The starting design is a 63-residue minibinder that lies against dTDP-4-dehydrorhamnose 3,5-epimerase from Alphaproteobacteria. Every structure and outcome here comes from a computational model, and however plausible, none has been measured.

Target sequence: MQVETTPIAGVLLITPRRFFDDRGYFVELYQEERYRAAGVDARFMQDNRSLSRPVYTVRGLHFQRPPFAQAKLVQVLRGSIVDVAVDIRHGSPTFGRHVAVTLSAEAGNQLYVPAGFAHGFCTLEPDTEVHYKVSAPYSREHDGGIHWADPALGIDWPAGPDRAVVSDKDRVLPRLADLGPLFHYEGGTDA

Starting binder: SRYKELIEKLPEEDREEFLRNLRRLQEESKGAYIIPNPSGSPQEMLEKFRKFVKGVDEWRRSR

The two are predicted to dock like this:
Amino acid sequence: MQVETTPIAGVLLITPRRFFDDRGYFVELYQEERYRAAGVDARFMQDNRSLSRPVYTVRGLHFQRPPFAQAKLVQVLRGSIVDVAVDIRHGSPTFGRHVAVTLSAEAGNQLYVPAGFAHGFCTLEPDTEVHYKVSAPYSREHDGGIHWADPALGIDWPAGPDRAVVSDKDRVLPRLADLGPLFHYEGGTDA
Amino acid sequence: SRYKELIEKLPEEDREEFLRNLRRLQEESKGAYIIPNPSGSPQEMLEKFRKFVKGVDEWRRSR
């Protein structure tokens, strides 16, 4: 299992080992003890799967407020995405910054997104399927988000904005600046 | 990582192009931009990366 840190503390790029033979491969997509030892400090309780038929489908940027905050372990079952995590922990040295990572079924890589981040992706192939584990169940009352094209975030999406396929809900999400503090950085309230 | 191994297998001109575009993509980004992951042959990886860079350039120009 390969684990790489990112410039934002807590966000991890993970590539589980695949065991190949003439039939294909076997992979352990998640194993609690090994992943916790690698820094995946979350108790996952639900798995979700999505199919996005158009290429350049954008989903996000999403979060849930405490006490329904979600950590996520994201992977691609078919196709590829650019996966984006935005640090929204108030007091974080990386508040408002993001990581953008290409994930694909072929590479078999995963992104761990801690609670306190907004998460989204843009598909790079048609009929892309994304799987992710979450650490809390869906709560409509705690569901929130940030506009995917918020200029203050500076996310460089892999297609011109007219090519993106975005839901009505995601198209009207607020900008980061319009949100009050929702998460607090535990590593340094005075830092 | 696997993409670094694939980059080394590219012809020199293609490797220089890949690395130049990767550096430009990362230096001009406000976020931490982590590389398109490898897939298939070195040539397939290069073609996917070229498409990705083109798309980002279109985004940047339309903003």

A short binder strand pairs with a target strand through a backbone hydrogen bond from Ile34 to the target's Ala100. The following loop passes the target's Thr102, Ser104 and Glu106. The binder's third helix sets Phe52 against a hydrophobic patch and Trp59 into the target loop running from Trp148 to Pro161, with salt bridges alongside.

Each round applies mutations to the reference, the best binder so far, and is judged against it.

## Round 1

The first variant is p.Lys51Arg + p.Phe52Tyr + p.Val56Leu. Lys51 grazes the target's Tyr56, Phe52 rests on its Val82, Leu124 and Pro158, and Val56 meets its Asp156. Predicted binding is much weaker, and the model cannot place the binder reliably. Larger side chains may crowd this helix face, although no single mutation can be blamed.

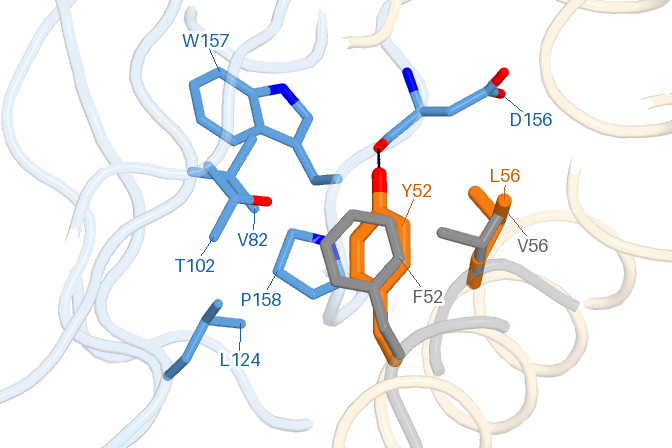
The mutations p.Phe52Tyr + p.Val56Leu near the target's Val82, Leu124, Asp156 and Pro158, with old side chains gray, new ones orange and target residues blue. Only one of the repeated predictions is pictured each time, with dashes for its possible hydrogen bonds; the text goes by what most predictions agree on, which may be fewer bonds.

## Round 2

In p.Ile35Val + p.Phe52Tyr + p.Arg60Ala, Phe52 again leaves the hydrophobic patch to tyrosine. Ile35 brushes the target's Thr102, and Arg60 forms a salt bridge with its Asp156. Predicted binding is essentially unchanged, so the reference stays.

Val35 reaches the target's Leu13 and Val101 and pairs with its strand, while Tyr52 keeps the patch and hydrogen-bonds to the Asp156 backbone. These gains may offset the lost bridge and some lost Trp59 contacts. Tyrosine can evidently fit here.

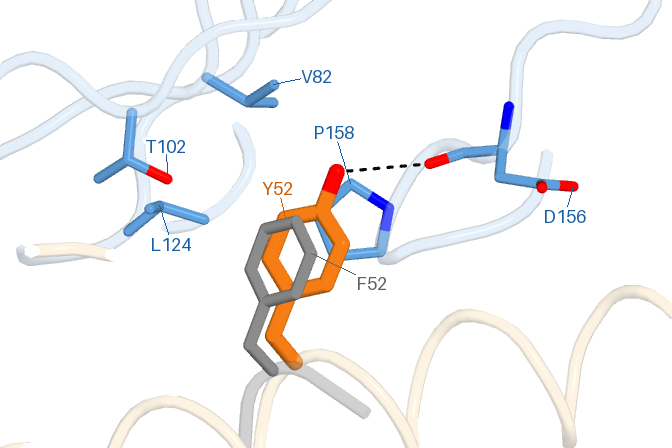
The mutation p.Phe52Tyr among the target's Val82, Leu124, Asp156 and Pro158.

## Round 3

Next comes p.Pro36Arg + p.Lys48Glu + p.Gly55Ile. Pro36 lightly meets the target's Thr102, Lys48 bridges to its Glu106, and Gly55 skims its loop from Trp157 to Gly160. The variant has much weaker predicted binding and no dependable placement. Charge reversal opposite the target's Glu106 and bulk in place of glycine are both plausible causes.

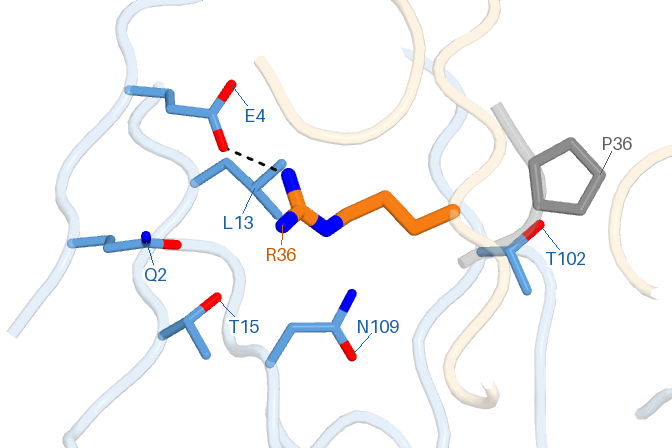
The mutation p.Pro36Arg with the target's Leu13, Thr102 and Asn109.

## Round 4

The mutations p.Asn37His + p.Trp59Lys + p.Ser62Tyr alter the binder's loop and third helix. Asn37 contacts the target's Thr102 and Ser104, and Ser62 its Pro161. Trp59 nestles among the target's Trp148, Ala149, Asp156, Trp157 and Pro161, hydrogen-bonding to the Ile155 backbone.

Predicted binding becomes much weaker, with no trustworthy complex. A flexible, charged lysine is probably a poor substitute for the broad indole ring.

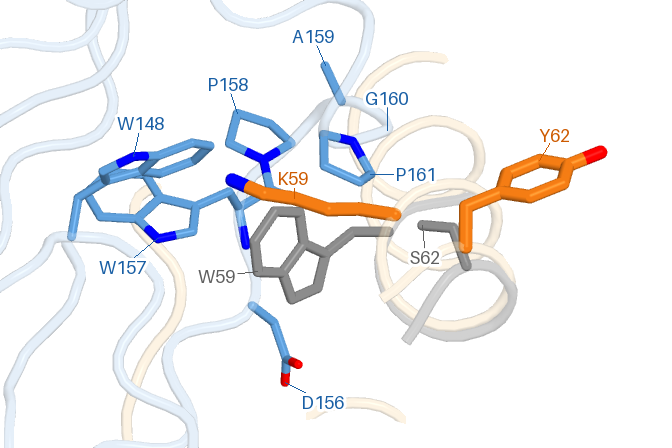
The mutations p.Trp59Lys + p.Ser62Tyr laid onto the earlier design's pose, beside the target's Trp148, Trp157 and Pro161.

## Round 5

This round tests p.Ala32Tyr + p.Ser39Ala + p.Gly55Pro. Ala32 grazes the target's His98 and Ala100, Ser39 leans on its Glu106, and Gly55 lies near its Pro158. The result is weaker predicted binding.

Tyr32 nevertheless reaches the target's Pro7, Ile8 and Arg97, Ala39 adds its Ala107, and Pro55 presses on its Pro158. Proline may distort the helix, which would fit the binder's Ser62 losing the target's Pro161.

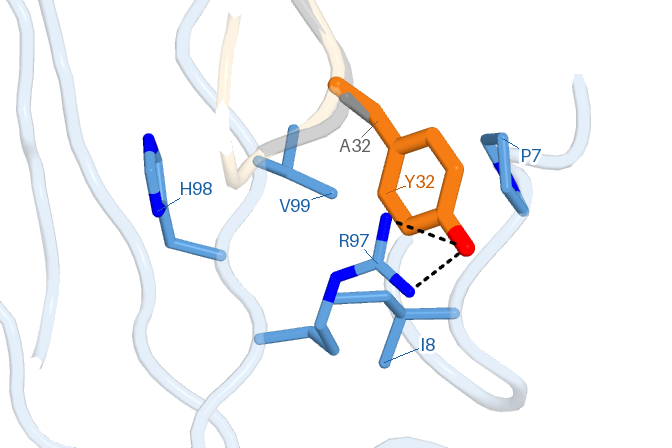
The mutation p.Ala32Tyr near the target's Pro7, Ile8, Arg97 and His98.

## Round 6

Binder loops change in p.Ser29Glu + p.Pro38Ala + p.Gly40Ala. Ser29 brushes the target's His98 and Asp156, Pro38 brushes its Ala107, and the Gly40 backbone hydrogen-bonds to its Glu106. Predicted binding is far weaker, and the binder's position is uncertain. Glu29 might be repelled by the target's Asp156, or the loop might change shape.

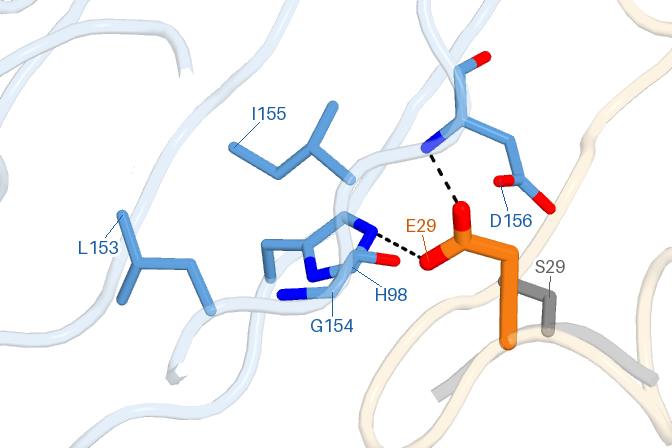
The mutation p.Ser29Glu beside the target's His98 and Asp156.

## Round 7

With p.Glu28Gly + p.Pro38Val + p.Ser39Gly, the residues replaced are Glu28, just within reach of the target's Asp156, and Pro38 and Ser39, beside its Ala107 and Glu106. Predicted binding is stronger, and this variant becomes the reference.

All the new residues touch the target only lightly, so contacts explain little. Removing an acid near the target's Asp156 or freeing the binder's loop could contribute.

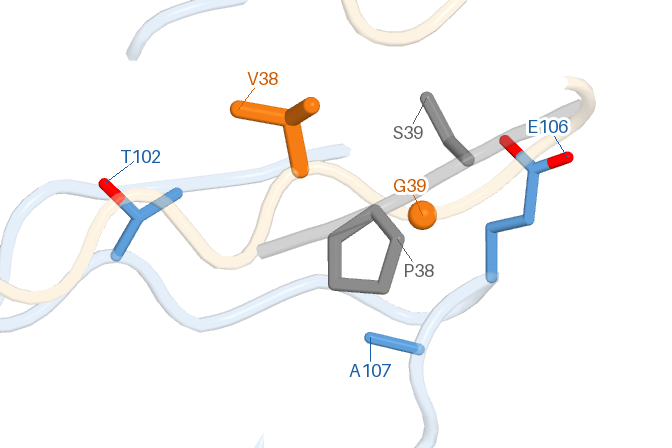
The mutations p.Pro38Val + p.Ser39Gly with the target's Thr102, Glu106 and Ala107.

## Round 8

The variant is p.Arg2Glu + p.Gly55Ile + p.Glu58Trp. Arg2 has no lasting partner, Gly55 now shares a backbone hydrogen bond with the target's Ala159, and Glu58 bridges to its Arg163. Much weaker predicted binding follows.

Ile55 lies against the target's Pro158 and Ala159, and Trp58 against its Pro161, but both polar links are gone. Glu2 approaches the target's like-charged Glu106, which loses its bonds to the binder's Gly40 and Lys48. Added bulk seemingly cannot replace a close polar fit.

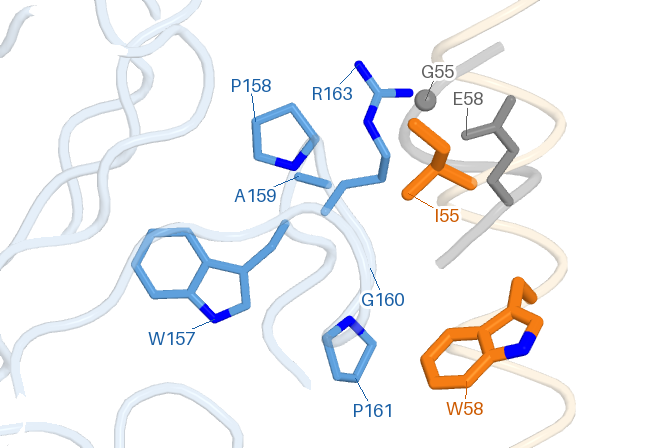
The mutations p.Gly55Ile + p.Glu58Trp beside the target's Pro158, Ala159, Pro161 and Arg163.

## Round 9

In p.Tyr33Gln + p.Asn37His + p.Trp59Leu, Tyr33 starts out against the target's Thr6 and Pro7, paired by backbone with its Ala100. Asn37 has glancing contacts around the target's Ser104, and Trp59 fills its pocket. Predicted binding is much weaker, without a credible docked structure. Leucine may be too small for the pocket, though His37 accompanies this Trp59 replacement just as it did the earlier one.

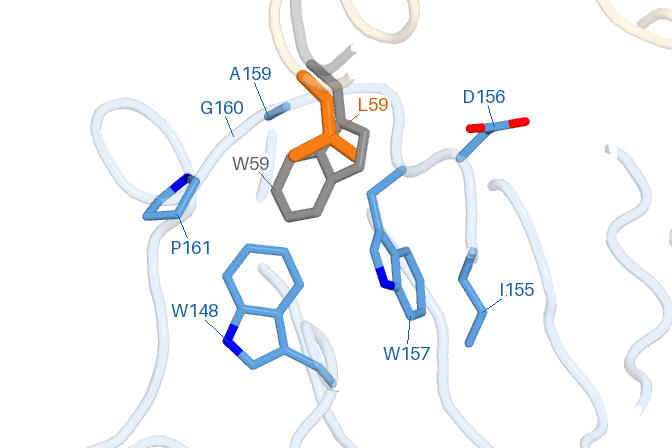
The mutation p.Trp59Leu among the target's Trp148, Ile155, Trp157 and Pro161.

## Round 10

The set p.Ile35Val + p.Gly40Ser + p.Ser41Leu follows. Ile35 now meets the target's Leu13 and Val101 and pairs with its Thr102, Gly40 bonds to its Glu106, and Ser41 is free. Predicted binding turns out far weaker, and no convincing arrangement emerges. Since Val35 was accommodated in round 2, suspicion falls loosely on the other mutations.

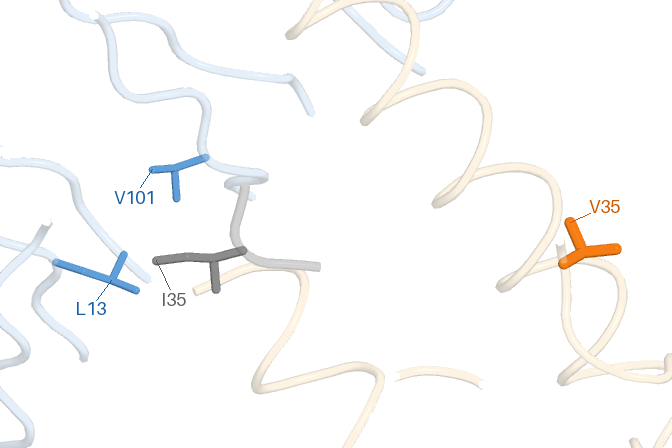
The mutation p.Ile35Val laid onto the earlier design's pose, near the target's Leu13 and Val101.

## Round 11

Charges enter with p.Asn21Glu + p.Gly40Lys + p.Gln43Lys. Of the old residues, only Gly40 holds the target, through its backbone bond to Glu106. The variant shows stronger predicted binding and takes over as the reference.

Lys40 only grazes the target's Glu106, and Glu21 and Lys43 find no partner. The binder's Glu44 moves away from that acid, its Lys48 loses the bridge there, and its Asn37 gains the target's Ser80 and Thr102. Positive charge near an acidic surface may help. Glycine is clearly not required at position 40.

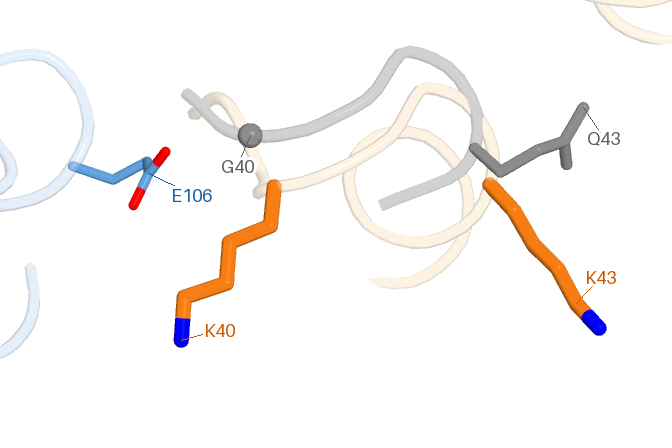
The mutations p.Gly40Lys + p.Gln43Lys with the target's Glu106.

## Round 12

Here the mutations are p.Lys30Phe + p.Glu58Lys + p.Arg63Tyr. Lys30 contacts the target's Ala152 backbone and Gly154, Glu58 bridges to its Arg163, and Arg63 lies on its Pro151. Predicted binding is much weaker.

Phe30 spreads over the target's Ala152 to Gly154, while Tyr63 scarcely reaches its Ala149. Lys58 faces the target's Arg163, and turning attraction into repulsion is the likeliest cost.

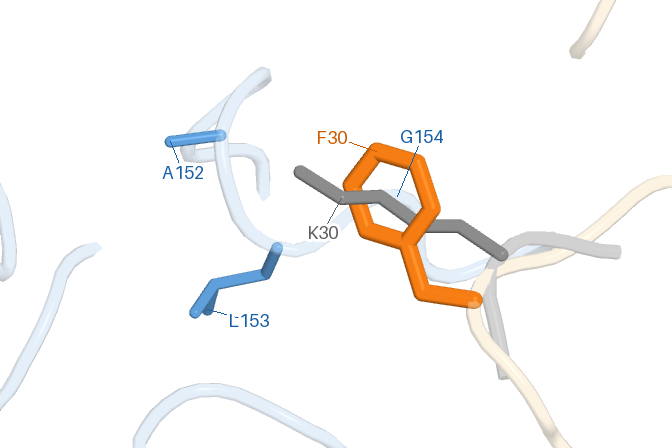
The mutation p.Lys30Phe against the target's Ala152, Leu153 and Gly154.

## Round 13

The variant p.Ser1Thr + p.Lys40Glu + p.Glu58Gly replaces Ser1, which skims the target's Gln2 and Glu4, Lys40 near its Glu106, and Glu58, the partner of its Arg163. This gives weaker predicted binding.

Thr1 settles against the target's Glu4, but Glu40 puts an acid beside its Glu106 and Gly58 touches nothing steadily. Either charge change could account for the decline.

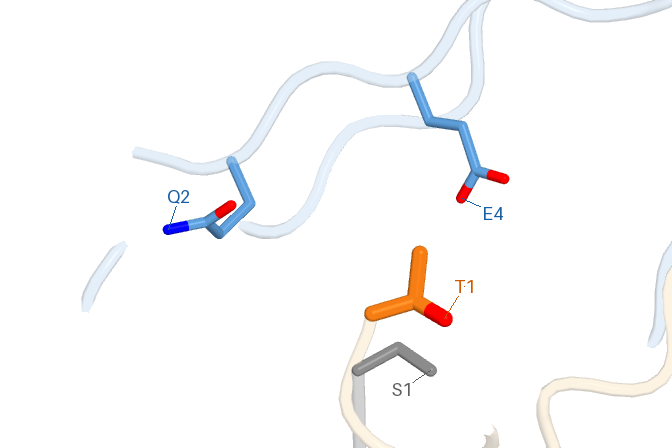
The mutation p.Ser1Thr near the target's Gln2 and Glu4.

## Round 14

Next is p.Ser1Ala + p.Gly39Tyr + p.Trp59Tyr. Ser1 and Gly39 lightly meet the target's Glu4 and Glu106 respectively, while Trp59 occupies its pocket. The predicted binding is far weaker.

Ala1 and Tyr39 make no stable contact. Tyr59 stays in the pocket but loses the target's Ala149 and the hydrogen bond to its Ile155 backbone. The indole's shape and NH donor may both matter, beyond aromatic character alone.

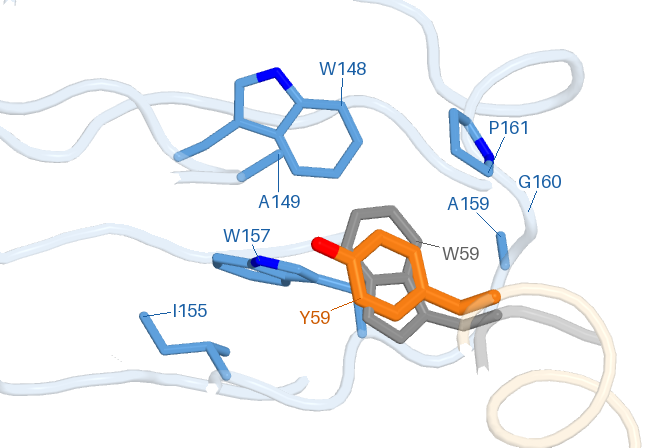
The mutation p.Trp59Tyr among the target's Trp148, Ala149, Ile155, Trp157 and Pro161.

## Round 15

The third helix receives p.Lys48Leu + p.Val56Arg + p.Arg60Gln. Lys48 currently bridges to the target's Glu125, Val56 touches its Asp156, and Arg60 bridges to that same aspartate. Predicted binding is again much weaker.

Arg56 takes over the bridge to the target's Asp156, Leu48 and Gln60 disengage, and the binder's Ile35 loses its hold on the target strand. Losing Lys48 or crowding position 56 may matter more than losing Arg60, whose removal was tolerated in round 2.

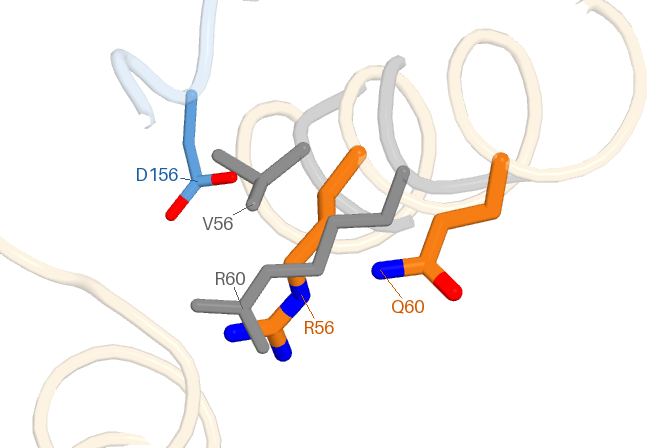
The mutations p.Val56Arg + p.Arg60Gln beside the target's Asp156, with the old binder laid onto the new pose.

## Round 16

In p.Ser1Asp + p.Gly31Lys + p.Asn37Pro, Ser1 begins near the target's Glu4 and Gly31 near its His98. Asn37 bonds to the target's Ser80 and rests on its Thr102. Predicted binding comes out weaker.

Lys31 gains the target's Arg97, His98 and Ala152, and strand pairing grows. However, Asp1 faces the target's acidic Glu4, Pro37 keeps only its Thr102, and the binder's Lys48 loses its bridge. Repulsion or a stiffened loop may outweigh the gains.

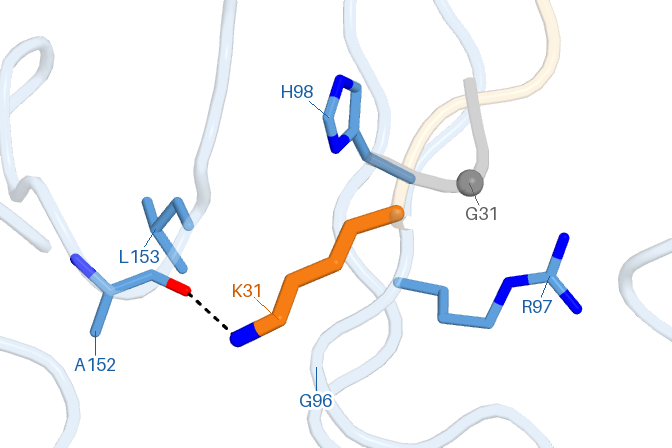
The mutation p.Gly31Lys with the target's Arg97, His98 and Ala152.

## Round 17

The mutations are p.Ile7Leu + p.Asn37Leu + p.Lys54Glu. Ile7 and Lys54 have no steady partners, while Asn37 holds the target's Ser80 and Thr102. Predicted binding is stronger, making this the new reference.

Leu37 keeps the target's Thr102 without the Ser80 bond, and Leu7 and Glu54 stay out of contact. The strand pairing shifts: the binder's Ala32 bonds to the target's His98, and Ile34 to its Ala100 and Thr102, while Ile35 gives up contacts. A better-seated strand may be responsible, but no mutation is isolated.

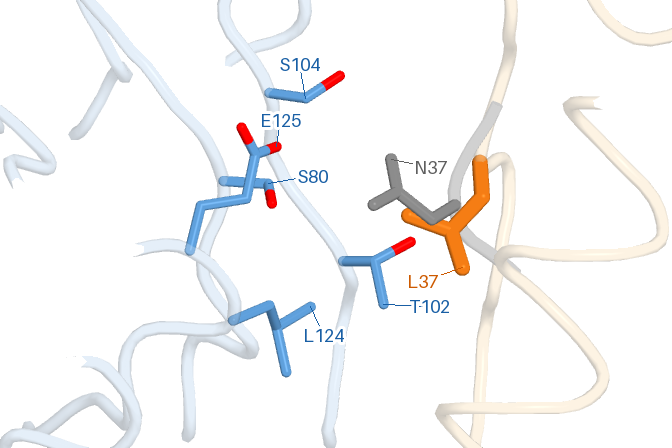
The mutation p.Asn37Leu near the target's Ser80, Thr102, Ser104 and Leu124.

## Round 18

This round makes p.Ser29Val + p.Glu58Asp + p.Arg60Leu. Ser29 grazes the target's His98 and Asp156, Glu58 engages its Gly160 and Arg163, and Arg60 bridges to its Asp156. Much weaker predicted binding results.

Val29 loses contact, and Asp58 keeps the target's Gly160 but appears too short to reach its Arg163. Neither Leu60 nor the binder's Arg63 now bridges to the target's Asp156. These losses probably add up.

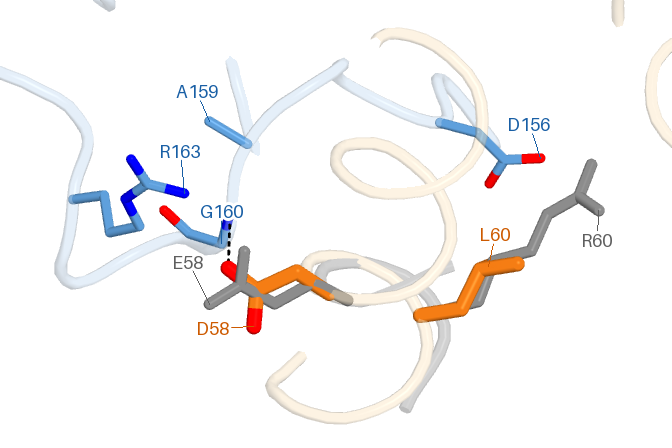
The mutations p.Glu58Asp + p.Arg60Leu with the target's Asp156, Gly160 and Arg163.

## What the predictions favor

The best design is that of round 17, which carries forward the mutations of rounds 7 and 11. Its predicted binding is much stronger than the starting design's, and its interface is modelled with confidence.

Final binder: SRYKELLEKLPEEDREEFLRELRRLQEGSKGAYIIPLVGKSPKEMLEKFRKFVEGVDEWRRSR

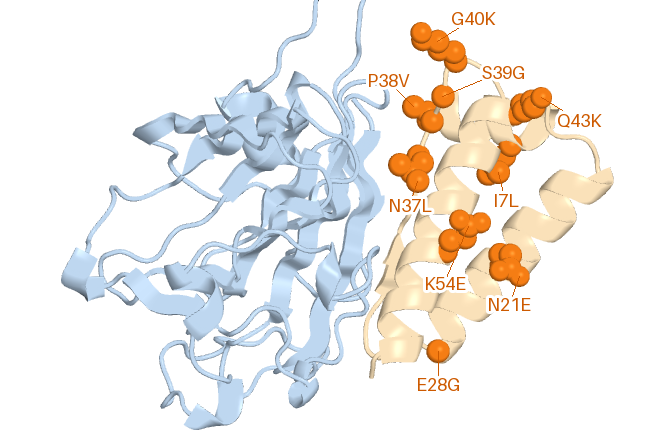
The final complex, with the target pale blue, the binder pale orange and side chains that differ from the start as orange spheres.

Because mutations always came in groups, preferences at single positions are inferences. The predictions favor a binder strand, Ala32 to Ile34, paired by backbone with the target's His98, Ala100 and Thr102. In the following loop they favor aliphatic Leu37 and Val38 against the target's Thr102, Glu106 and Ala107, then a flexible Gly39 and basic residues at positions 40 and 43.

On the binder's third helix, position 52 suits an aromatic ring over the target's Val82, Leu124 and Pro158. Position 55 suits glycine, close to the target's Ala159 backbone, and position 56 a compact valine. Position 59 calls for tryptophan, filling the pocket and bonding to the target's Ile155 backbone. Around this core, the favored charges are Lys48 toward the target's Glu106 or Glu125, a full-length Glu58 toward its Arg163, and Arg60 and Arg63 toward its Asp156, although Arg60 can be lost in some settings.

The predictions disfavor replacing the binder's Trp59 or Glu58, enlarging its positions 55 and 56, putting histidine or proline at position 37, and bringing further acids near the target's Glu4, Glu106 or Asp156.